Interviewer: The target is a putative transcriptional regulator from Betaproteobacteria: MQALDIQYALKKAGISQAAIARQVSVSQVTVSYVVAGKTTSRPIAEAIATATGLTLDVLWPGKYPTHTPEASS

The starting nanobody, numbered sequentially along its chain, is: QVQLQESGGGLVQAGGSLRLSCAASGSISSDYNTGWYRQAPGKEREFVAAILRSGMAIYRDSVKGRFTISRDNAKNTVYLQMNSLKPEDTAVYYCAAPRTPGYYSHAYWGQGTQVTVSS

Folding the sequences together gives this model.
């Protein structure tokens, strides 16, 4: 997904990037970089994936390695 | 294969409380992130709360301070304690857990439990 699509998904979820930053105890800049795919952070990425109900592969294709089970399908 | 079953919904007056449960069957454990979502008629499904495998809880802004998510690893169950309920909290509540342990994915969903808050 593009950064704008992820921002929209978070808006629909009712949690802002600022709220994620506060709840995960990181800066808003760091959250914005993870959203844009400019950096990787599993704790932040997992928070966003849980909040949006989307998978890491949907949000950031190829940026977070998956283990074996999805390869068979 | 994992199955999720929500329970604890019902009809309550505004200001009341409910406790939802999400019981997992199969090999789901505390290593999974688990989330609660809700969908009102004519609206899209929206996030409510999640408990990450680290134990960290995150909440939708409109429920933070009123709802509390927790996990009982011995019972393989995640709870959502809902206090100070409002009519706008009326929805079918779903829990979801990832398909793959240690990888963040919401592959399994329950059937939902109805929560109705009357004014």
């Amino acid at each position: 997904m593009q950064a704008l699509d992820i921002q929209y998904a978070l808006k629909k979820a009712g949690i802002s990037q600022a709220a994620i930053a506060r709840q995960v105890s990181v800066s808003q800049v760091t959250v914005s970089y993870v959203v844009a795919g400019k950096t990787t952070s599993r704790p932040i990425a997992e928070a966003i994936a849980t909040a949006t109900g989307l998978t890491l592969d949907v949000l950031w294709p190829g940026k977070y390695p998956t283990h074996t089970p999805e390869a068979s399908s | 294969q994992v199955q999720l079953q929500e329970s604890g919904g019902g009809l309550v007056q505004a200001g009341g409380s409910l406790r939802l449960s999400c019981a997992a069957s199969g090999s789901i454990s505390s290593d999974y992130n688990t989330g609660w979502y809700r969908q009102a008629p004519g609206k899209e499904r929206e996030f409510v709360a999640a408990i990450l495998r680290s134990g960290m809880a995150i909440y939708r802004d409109s429920v933070k301070g009123r709802f509390t998510i927790s996990r009982d690893n011995a019972k393989n169950t995640v709870y959502l304690q809902m206090n100070s309920l409002k009519p706008e909290d009326t929805a079918v509540y779903y829990c979801a857990a990832p398909r793959t342990p240690g990888y963040y994915s919401h592959a399994y969903w329950g059937q939902g439990t109805q929560v109705t808050v009357s004014s």

Designer: All structures and outcomes here are computed predictions, untested by experiment.

Interviewer: The first round swaps the binder's glycine 35 to glutamine and proline 101 to glutamate. What does that do to affinity?

Designer: It reduces predicted affinity, so the starting design stays as the template. Gly35 in CDR1 has no steady target contact, and Pro101 in CDR3 only grazes the target's His67. The variant cannot be placed reliably on the target, and neither swap can be blamed alone.

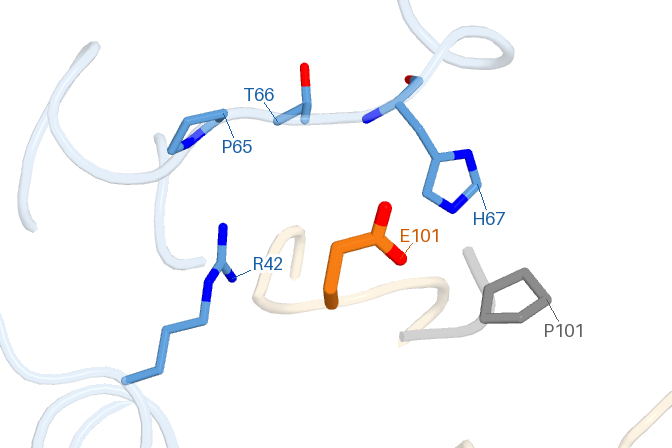
Proline 101 to glutamate near target Arg42, Thr66 and His67, with the old side chain gray, the new one orange and target residues blue. Dashes in these pictures mark polar contacts in a single prediction; a bond that most other predictions lack is treated as absent in the text.

Interviewer: Does glycine 35 to phenylalanine, with methionine 56 to phenylalanine, disrupt association?

Designer: Yes, predicted association suffers. Met56 in CDR2 rests against the target's Val24, while the variant finds no convincing pose. Both rounds enlarge position 35, so space there may be tight, but each includes another swap.

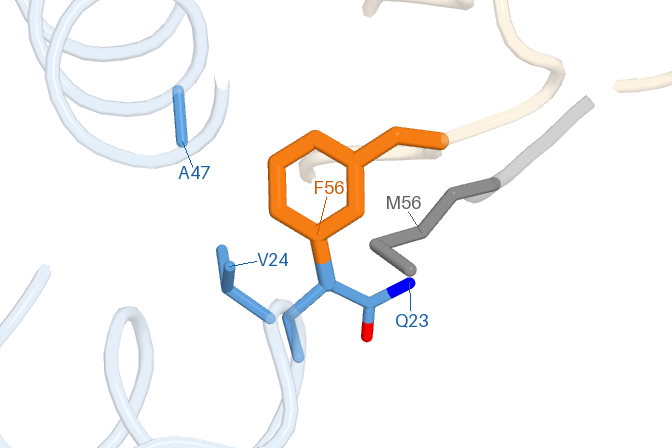
Methionine 56 to phenylalanine near target Gln23, Val24 and Ala47.

Interviewer: Suppose we swap asparagine 33 to aspartate. Is that an upgrade?

Designer: No, more of a wash in the predictions. Asn33 in CDR1 brushes the target's Glu46 and Thr50. Aspartate brings a negative charge close to that glutamate, without an evident cost.

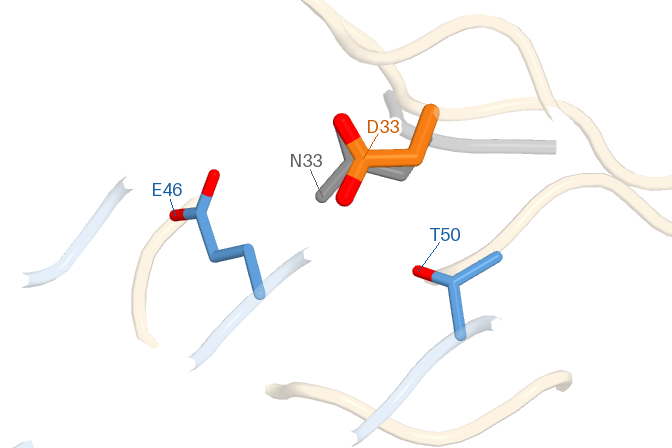
Asparagine 33 to aspartate near target Glu46 and Thr50.

Interviewer: Up, down or flat: binding after tyrosine 104 to asparagine and histidine 106 to phenylalanine?

Designer: Flat, as modelled. In CDR3, Tyr104 lies against the target's Glu46, Thr50 and Leu56. Asparagine instead hydrogen-bonds to Thr50 and the Glu46 backbone, and contacts Ala49. Phe106 settles against target Thr50 and Gly53, which histidine only skims. Together, these changes bring no net gain.

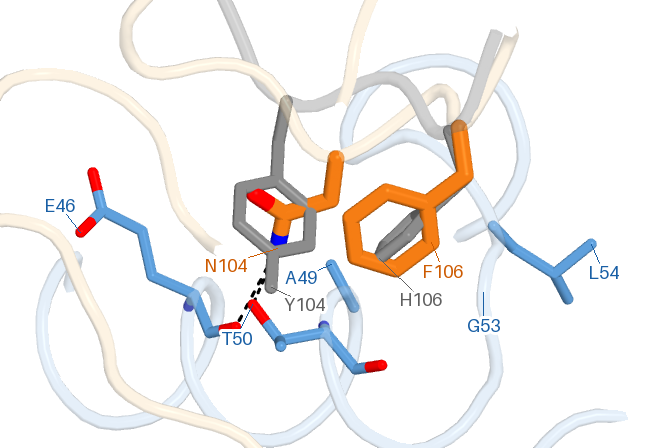
Tyrosine 104 to asparagine and histidine 106 to phenylalanine near target Glu46, Thr50 and Gly53.

Interviewer: Would asparagine 33 to histidine be preferred over the template?

Designer: No, neither is predicted to bind better. The ring leans on the target's Glu46, which asparagine hardly reaches, but that closer contact apparently adds little.

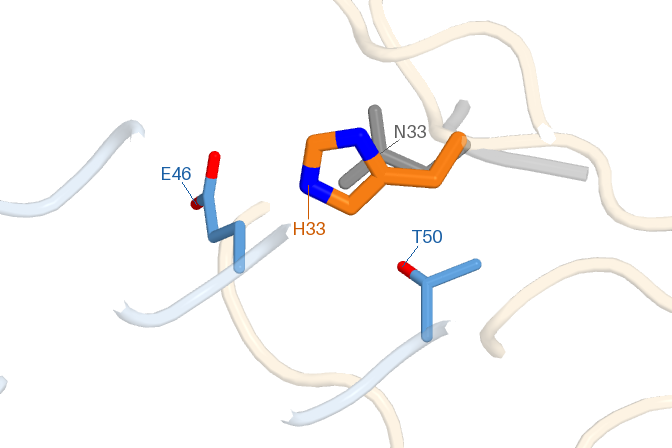
Asparagine 33 to histidine near target Glu46 and Thr50.

Interviewer: What do leucine 52 to arginine and serine 105 to glycine do to affinity?

Designer: They leave predicted affinity alone. Position 52 in CDR2 trades packing against target Ala47 and Thr50 for a salt bridge with Glu46. Position 105 in CDR3 moves its faint contact from target Thr55 to Gly53 and Leu54. The pose shifts: binder Asn33 gains a hydrogen bond to Thr50, but binder Arg53 loses its own Glu46 bridge and Met56 leaves target Val24. Gains and losses may cancel.

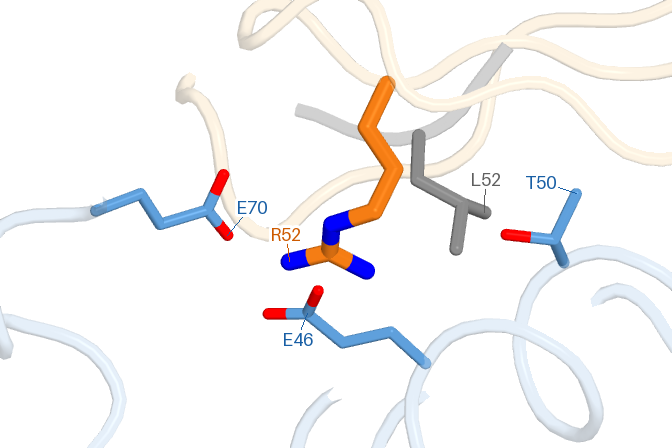
Leucine 52 to arginine near target Glu46 and Thr50.

Interviewer: Does arginine 53 to asparagine, with tyrosine 103 to methionine, disrupt association?

Designer: No, modelled association is unaffected. Position 53 in CDR2 gives up its salt bridge with target Glu46. Position 103 in CDR3 exchanges contact with target Leu56 and a hydrogen bond to the Asp57 backbone for packing against Thr66. Binder Asn33 again bonds to target Thr50, perhaps compensating.

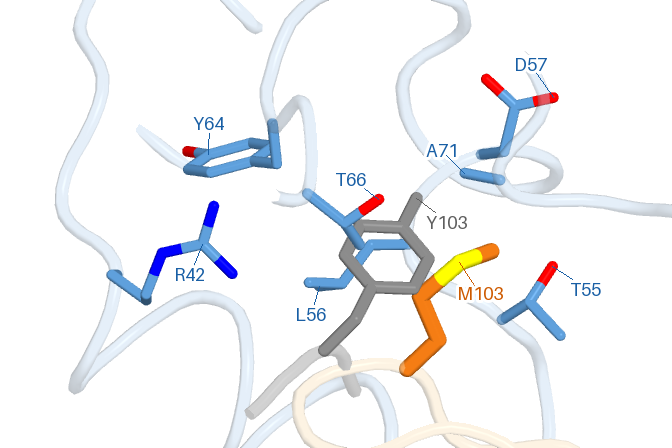
Tyrosine 103 to methionine near target Leu56, Asp57 and Thr66.

Interviewer: Suppose we swap methionine 56 to valine. Is that an upgrade?

Designer: Yes, a predicted upgrade, and Val56 enters the template. Both side chains sit against the target's Val24, so the contacts don't explain the gain. A shorter, less flexible hydrophobic group may cost less to hold in place.

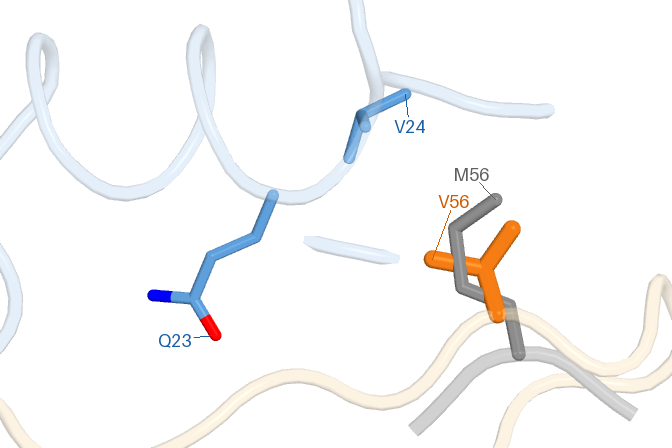
Methionine 56 to valine near target Gln23 and Val24.

Interviewer: Up, down or flat after isoleucine 58 to leucine and glycine 102 to proline?

Designer: Predicted binding is flat. Either isomer at 58 in CDR2 fits against target Gln23 and Ala47. In CDR3, proline loses glycine's glancing contacts with target Arg42, Glu46 and Leu56, and neighbouring Tyr103 comes away from target Thr66.

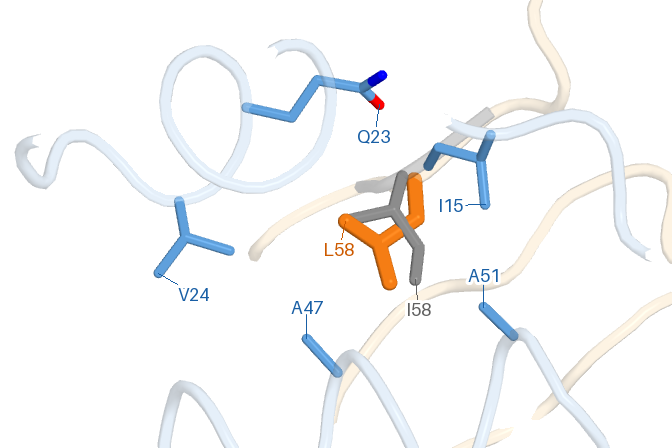
Isoleucine 58 to leucine near target Gln23 and Ala47.

Interviewer: Would leucine 52 to phenylalanine be preferred over the template?

Designer: No, the template is predicted to bind better. The ring keeps leucine's contacts with target Ala47 and Thr50 and adds Glu46. However, binder Phe47 and Ala50 lose their packing against target Ala13 and Thr50, respectively, and binder Arg53 loses its salt bridge. The extra bulk may unsettle the surrounding fit.

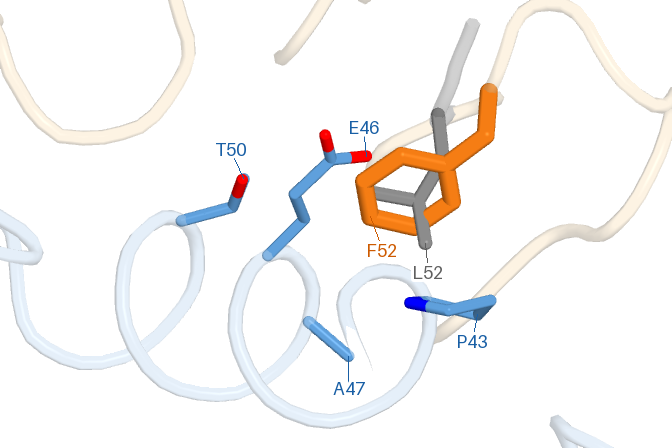
Leucine 52 to phenylalanine near target Glu46, Ala47 and Thr50.

Interviewer: What does histidine 106 to tyrosine do to affinity?

Designer: It reduces computed affinity. His106 has no lasting contact in this template, whereas tyrosine hydrogen-bonds to the target's Thr50 backbone and lies against Gly53. Binder Tyr104 also gains a hydrogen bond to target Glu46. These added contacts leave the decline unexplained.

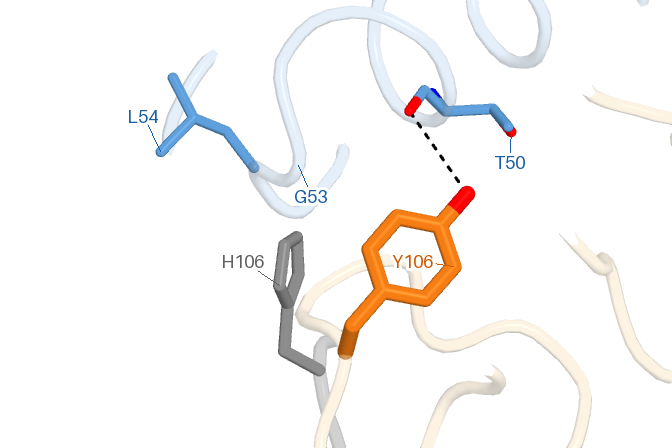
Histidine 106 to tyrosine near target Thr50, Gly53 and Leu54.

Interviewer: Does tyrosine 104 to methionine disrupt association?

Designer: No, predicted association holds. Tyrosine presses against target Ala49 and Thr50, while methionine just brushes Thr50 and Thr55, and binder Phe47 loses contact with target Ala13. The ring at 104 seems dispensable.

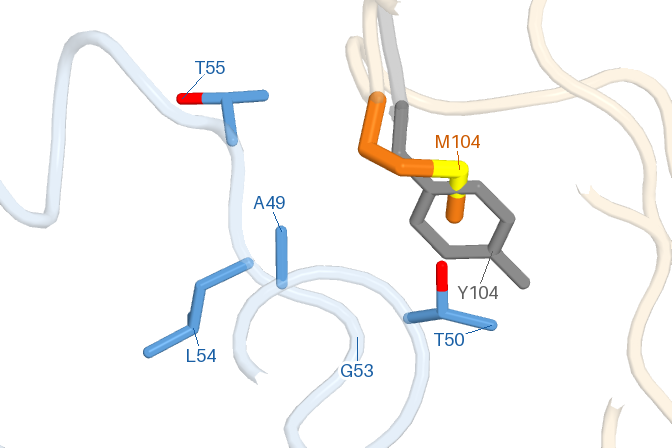
Tyrosine 104 to methionine near target Ala49, Thr50 and Thr55.

Interviewer: Suppose we swap proline 98 to isoleucine. An upgrade?

Designer: Yes, modelled binding improves, and Ile98 joins Val56 in the template. Proline at this CDR3 position makes no steady contact, while isoleucine lightly touches target Thr50 and Gly53. With so little new contact, the benefit may come partly from how a branched hydrophobic residue supports the loop.

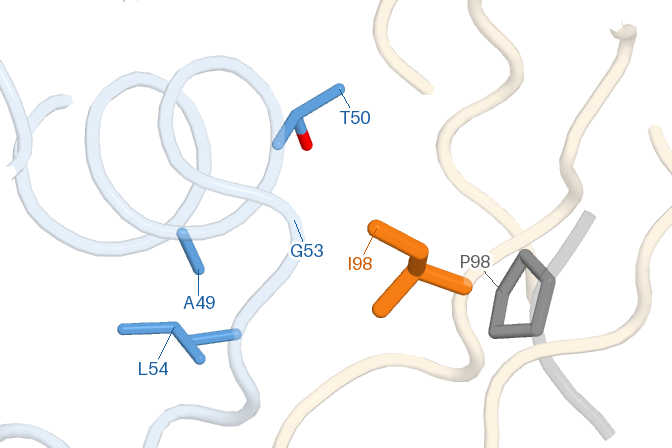
Proline 98 to isoleucine near target Thr50 and Gly53.

Interviewer: Up, down or flat after glycine 102 to leucine?

Designer: Flat, by prediction. A faint contact with target Arg42 gives way to an equally faint one with Thr66. Binder Arg53 no longer sits near the like charge of Arg42, but no benefit shows.

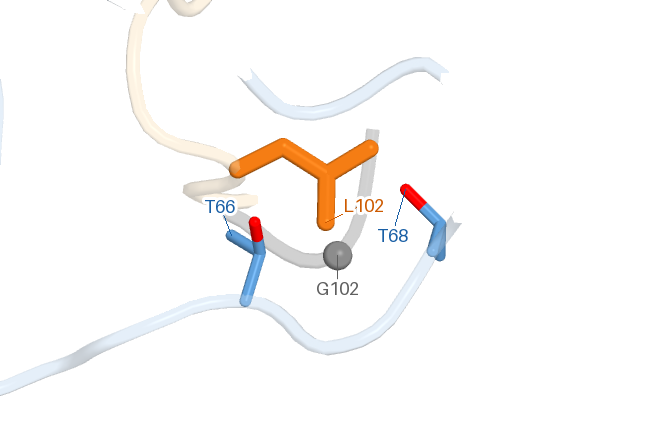
Glycine 102 to leucine near target Thr66 and Thr68.

Interviewer: Would isoleucine 98 to valine be preferred over the template?

Designer: No, their expected binding is about equal, so Ile98 stays. Valine loses the light touch on target Thr50 and Gly53, and binder Arg53 again parts from target Arg42. Hydrophobic character may matter more here than reach.

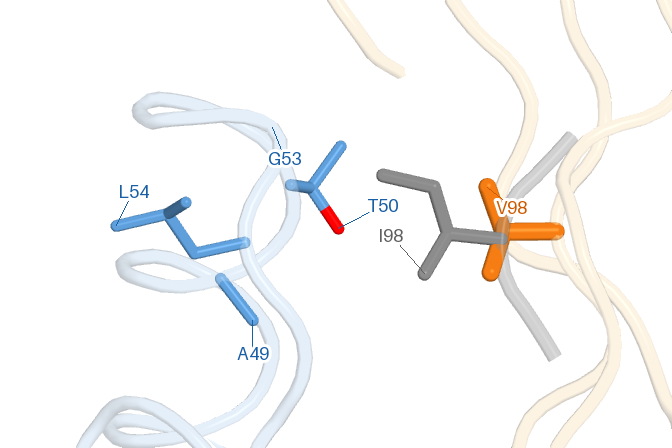
Isoleucine 98 to valine near target Thr50 and Gly53.

Interviewer: What do isoleucine 58 to leucine and serine 105 to tyrosine do to affinity?

Designer: They leave it about the same in the predictions. Leu58 keeps the contact with target Ala47, and Tyr105 adds target Leu56 to serine's contact with Thr55. Binder Phe47 loses its packing against target Ala13, while binder Arg53 moves clear of target Arg42.

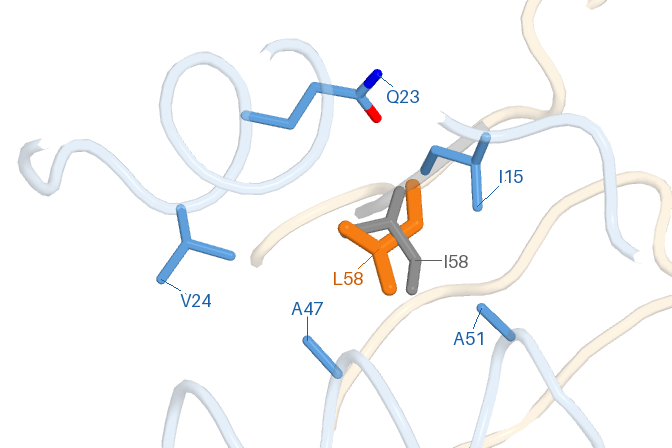
Isoleucine 58 to leucine near target Val24, Ala47 and Ala51.

Interviewer: Does isoleucine 98 to threonine disrupt association?

Designer: Yes, predicted association weakens. Threonine loses the touch on target Thr50 and Gly53, and the pose shifts. Binder Phe47 leaves target Ile15 and binder Arg53 leaves target Arg42, while binder Ile58 meets target Thr50 and binder Asp61 meets target Gly14 and Ile15. Since similarly shaped valine is tolerated, the polar hydroxyl is the likely problem.

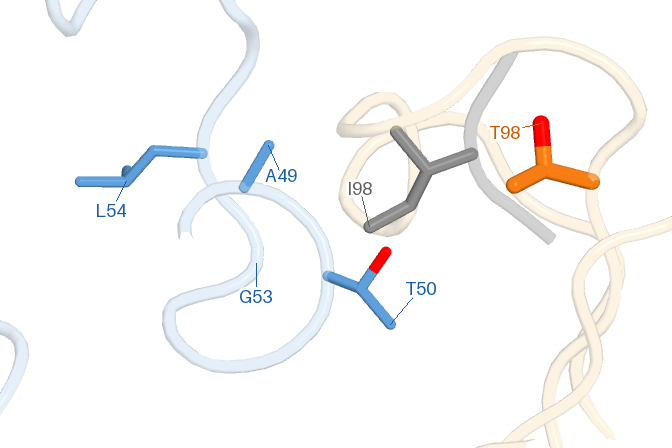
Isoleucine 98 to threonine near target Thr50 and Gly53.

Interviewer: Suppose we swap valine 56 to methionine and proline 101 to alanine. Is that an upgrade?

Designer: Yes, a predicted upgrade, and both enter the template. Met56 contacts target Val24 as valine does, and Ala101 loses proline's slight contacts with target Arg42 and Thr66. In the binder's framework, Tyr37 gains packing against target Gly53, Phe47 forms a backbone hydrogen bond with target Ala13, and Asp61 trades its backbone bond with target Gly14 for a salt bridge with Arg22. Removing proline may let the binder settle differently, but this round doesn't separate the swaps.

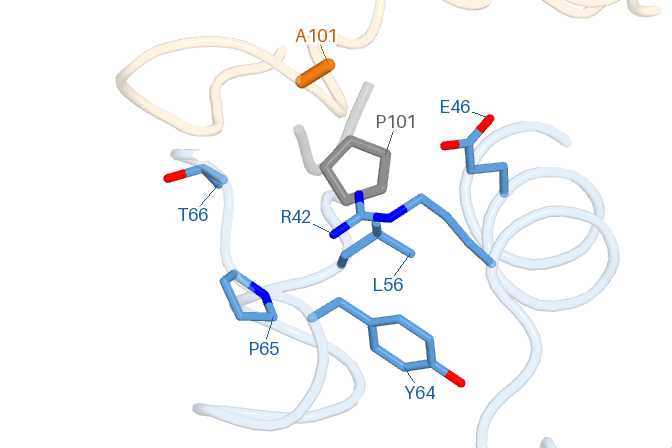
Proline 101 to alanine near target Arg42 and Thr66.

Interviewer: Which design is best overall?

Designer: That one, with predicted binding far better than the start and a confidently modelled interface. Its net swaps are proline 98 to isoleucine and proline 101 to alanine: QVQLQESGGGLVQAGGSLRLSCAASGSISSDYNTGWYRQAPGKEREFVAAILRSGMAIYRDSVKGRFTISRDNAKNTVYLQMNSLKPEDTAVYYCAAIRTAGYYSHAYWGQGTQVTVSS

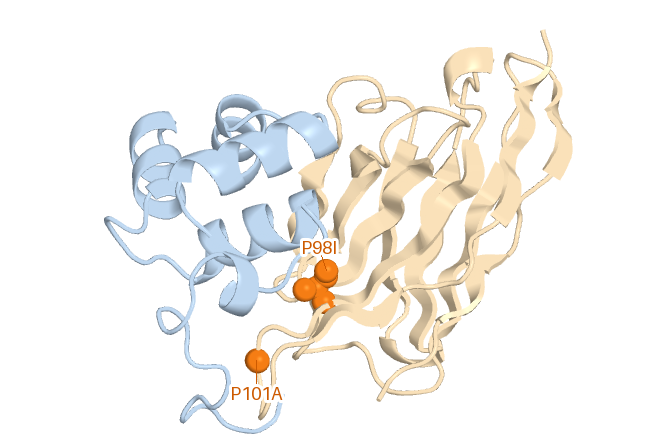
The final complex, with the target pale blue, the binder pale orange and side chains that differ from the start as orange spheres.

Interviewer: What does this target want from a binder?

Designer: The predictions favor covering its helix from Glu46 to Ala51 with compact hydrophobic groups at binder positions 50, 52 and 58, flanked by aromatic Tyr37 and Phe47. Binder Met56 covers target Val24, where valine also serves and wins in an earlier template. Polar partners complete the site: binder Asn33 and Arg53 meet target Glu46, though that salt bridge seems replaceable, and acidic binder Asp61 meets target Arg22.

In CDR3, they favor a branched hydrophobic residue at 98, where isoleucine ends up against target Gly53 and Thr55, and alanine at 101, at least alongside Met56. Binder positions 102 to 105 tolerate varied swaps. The predictions disfavor threonine at 98, phenylalanine at 52, tyrosine at 106 and, less certainly, large side chains at 35.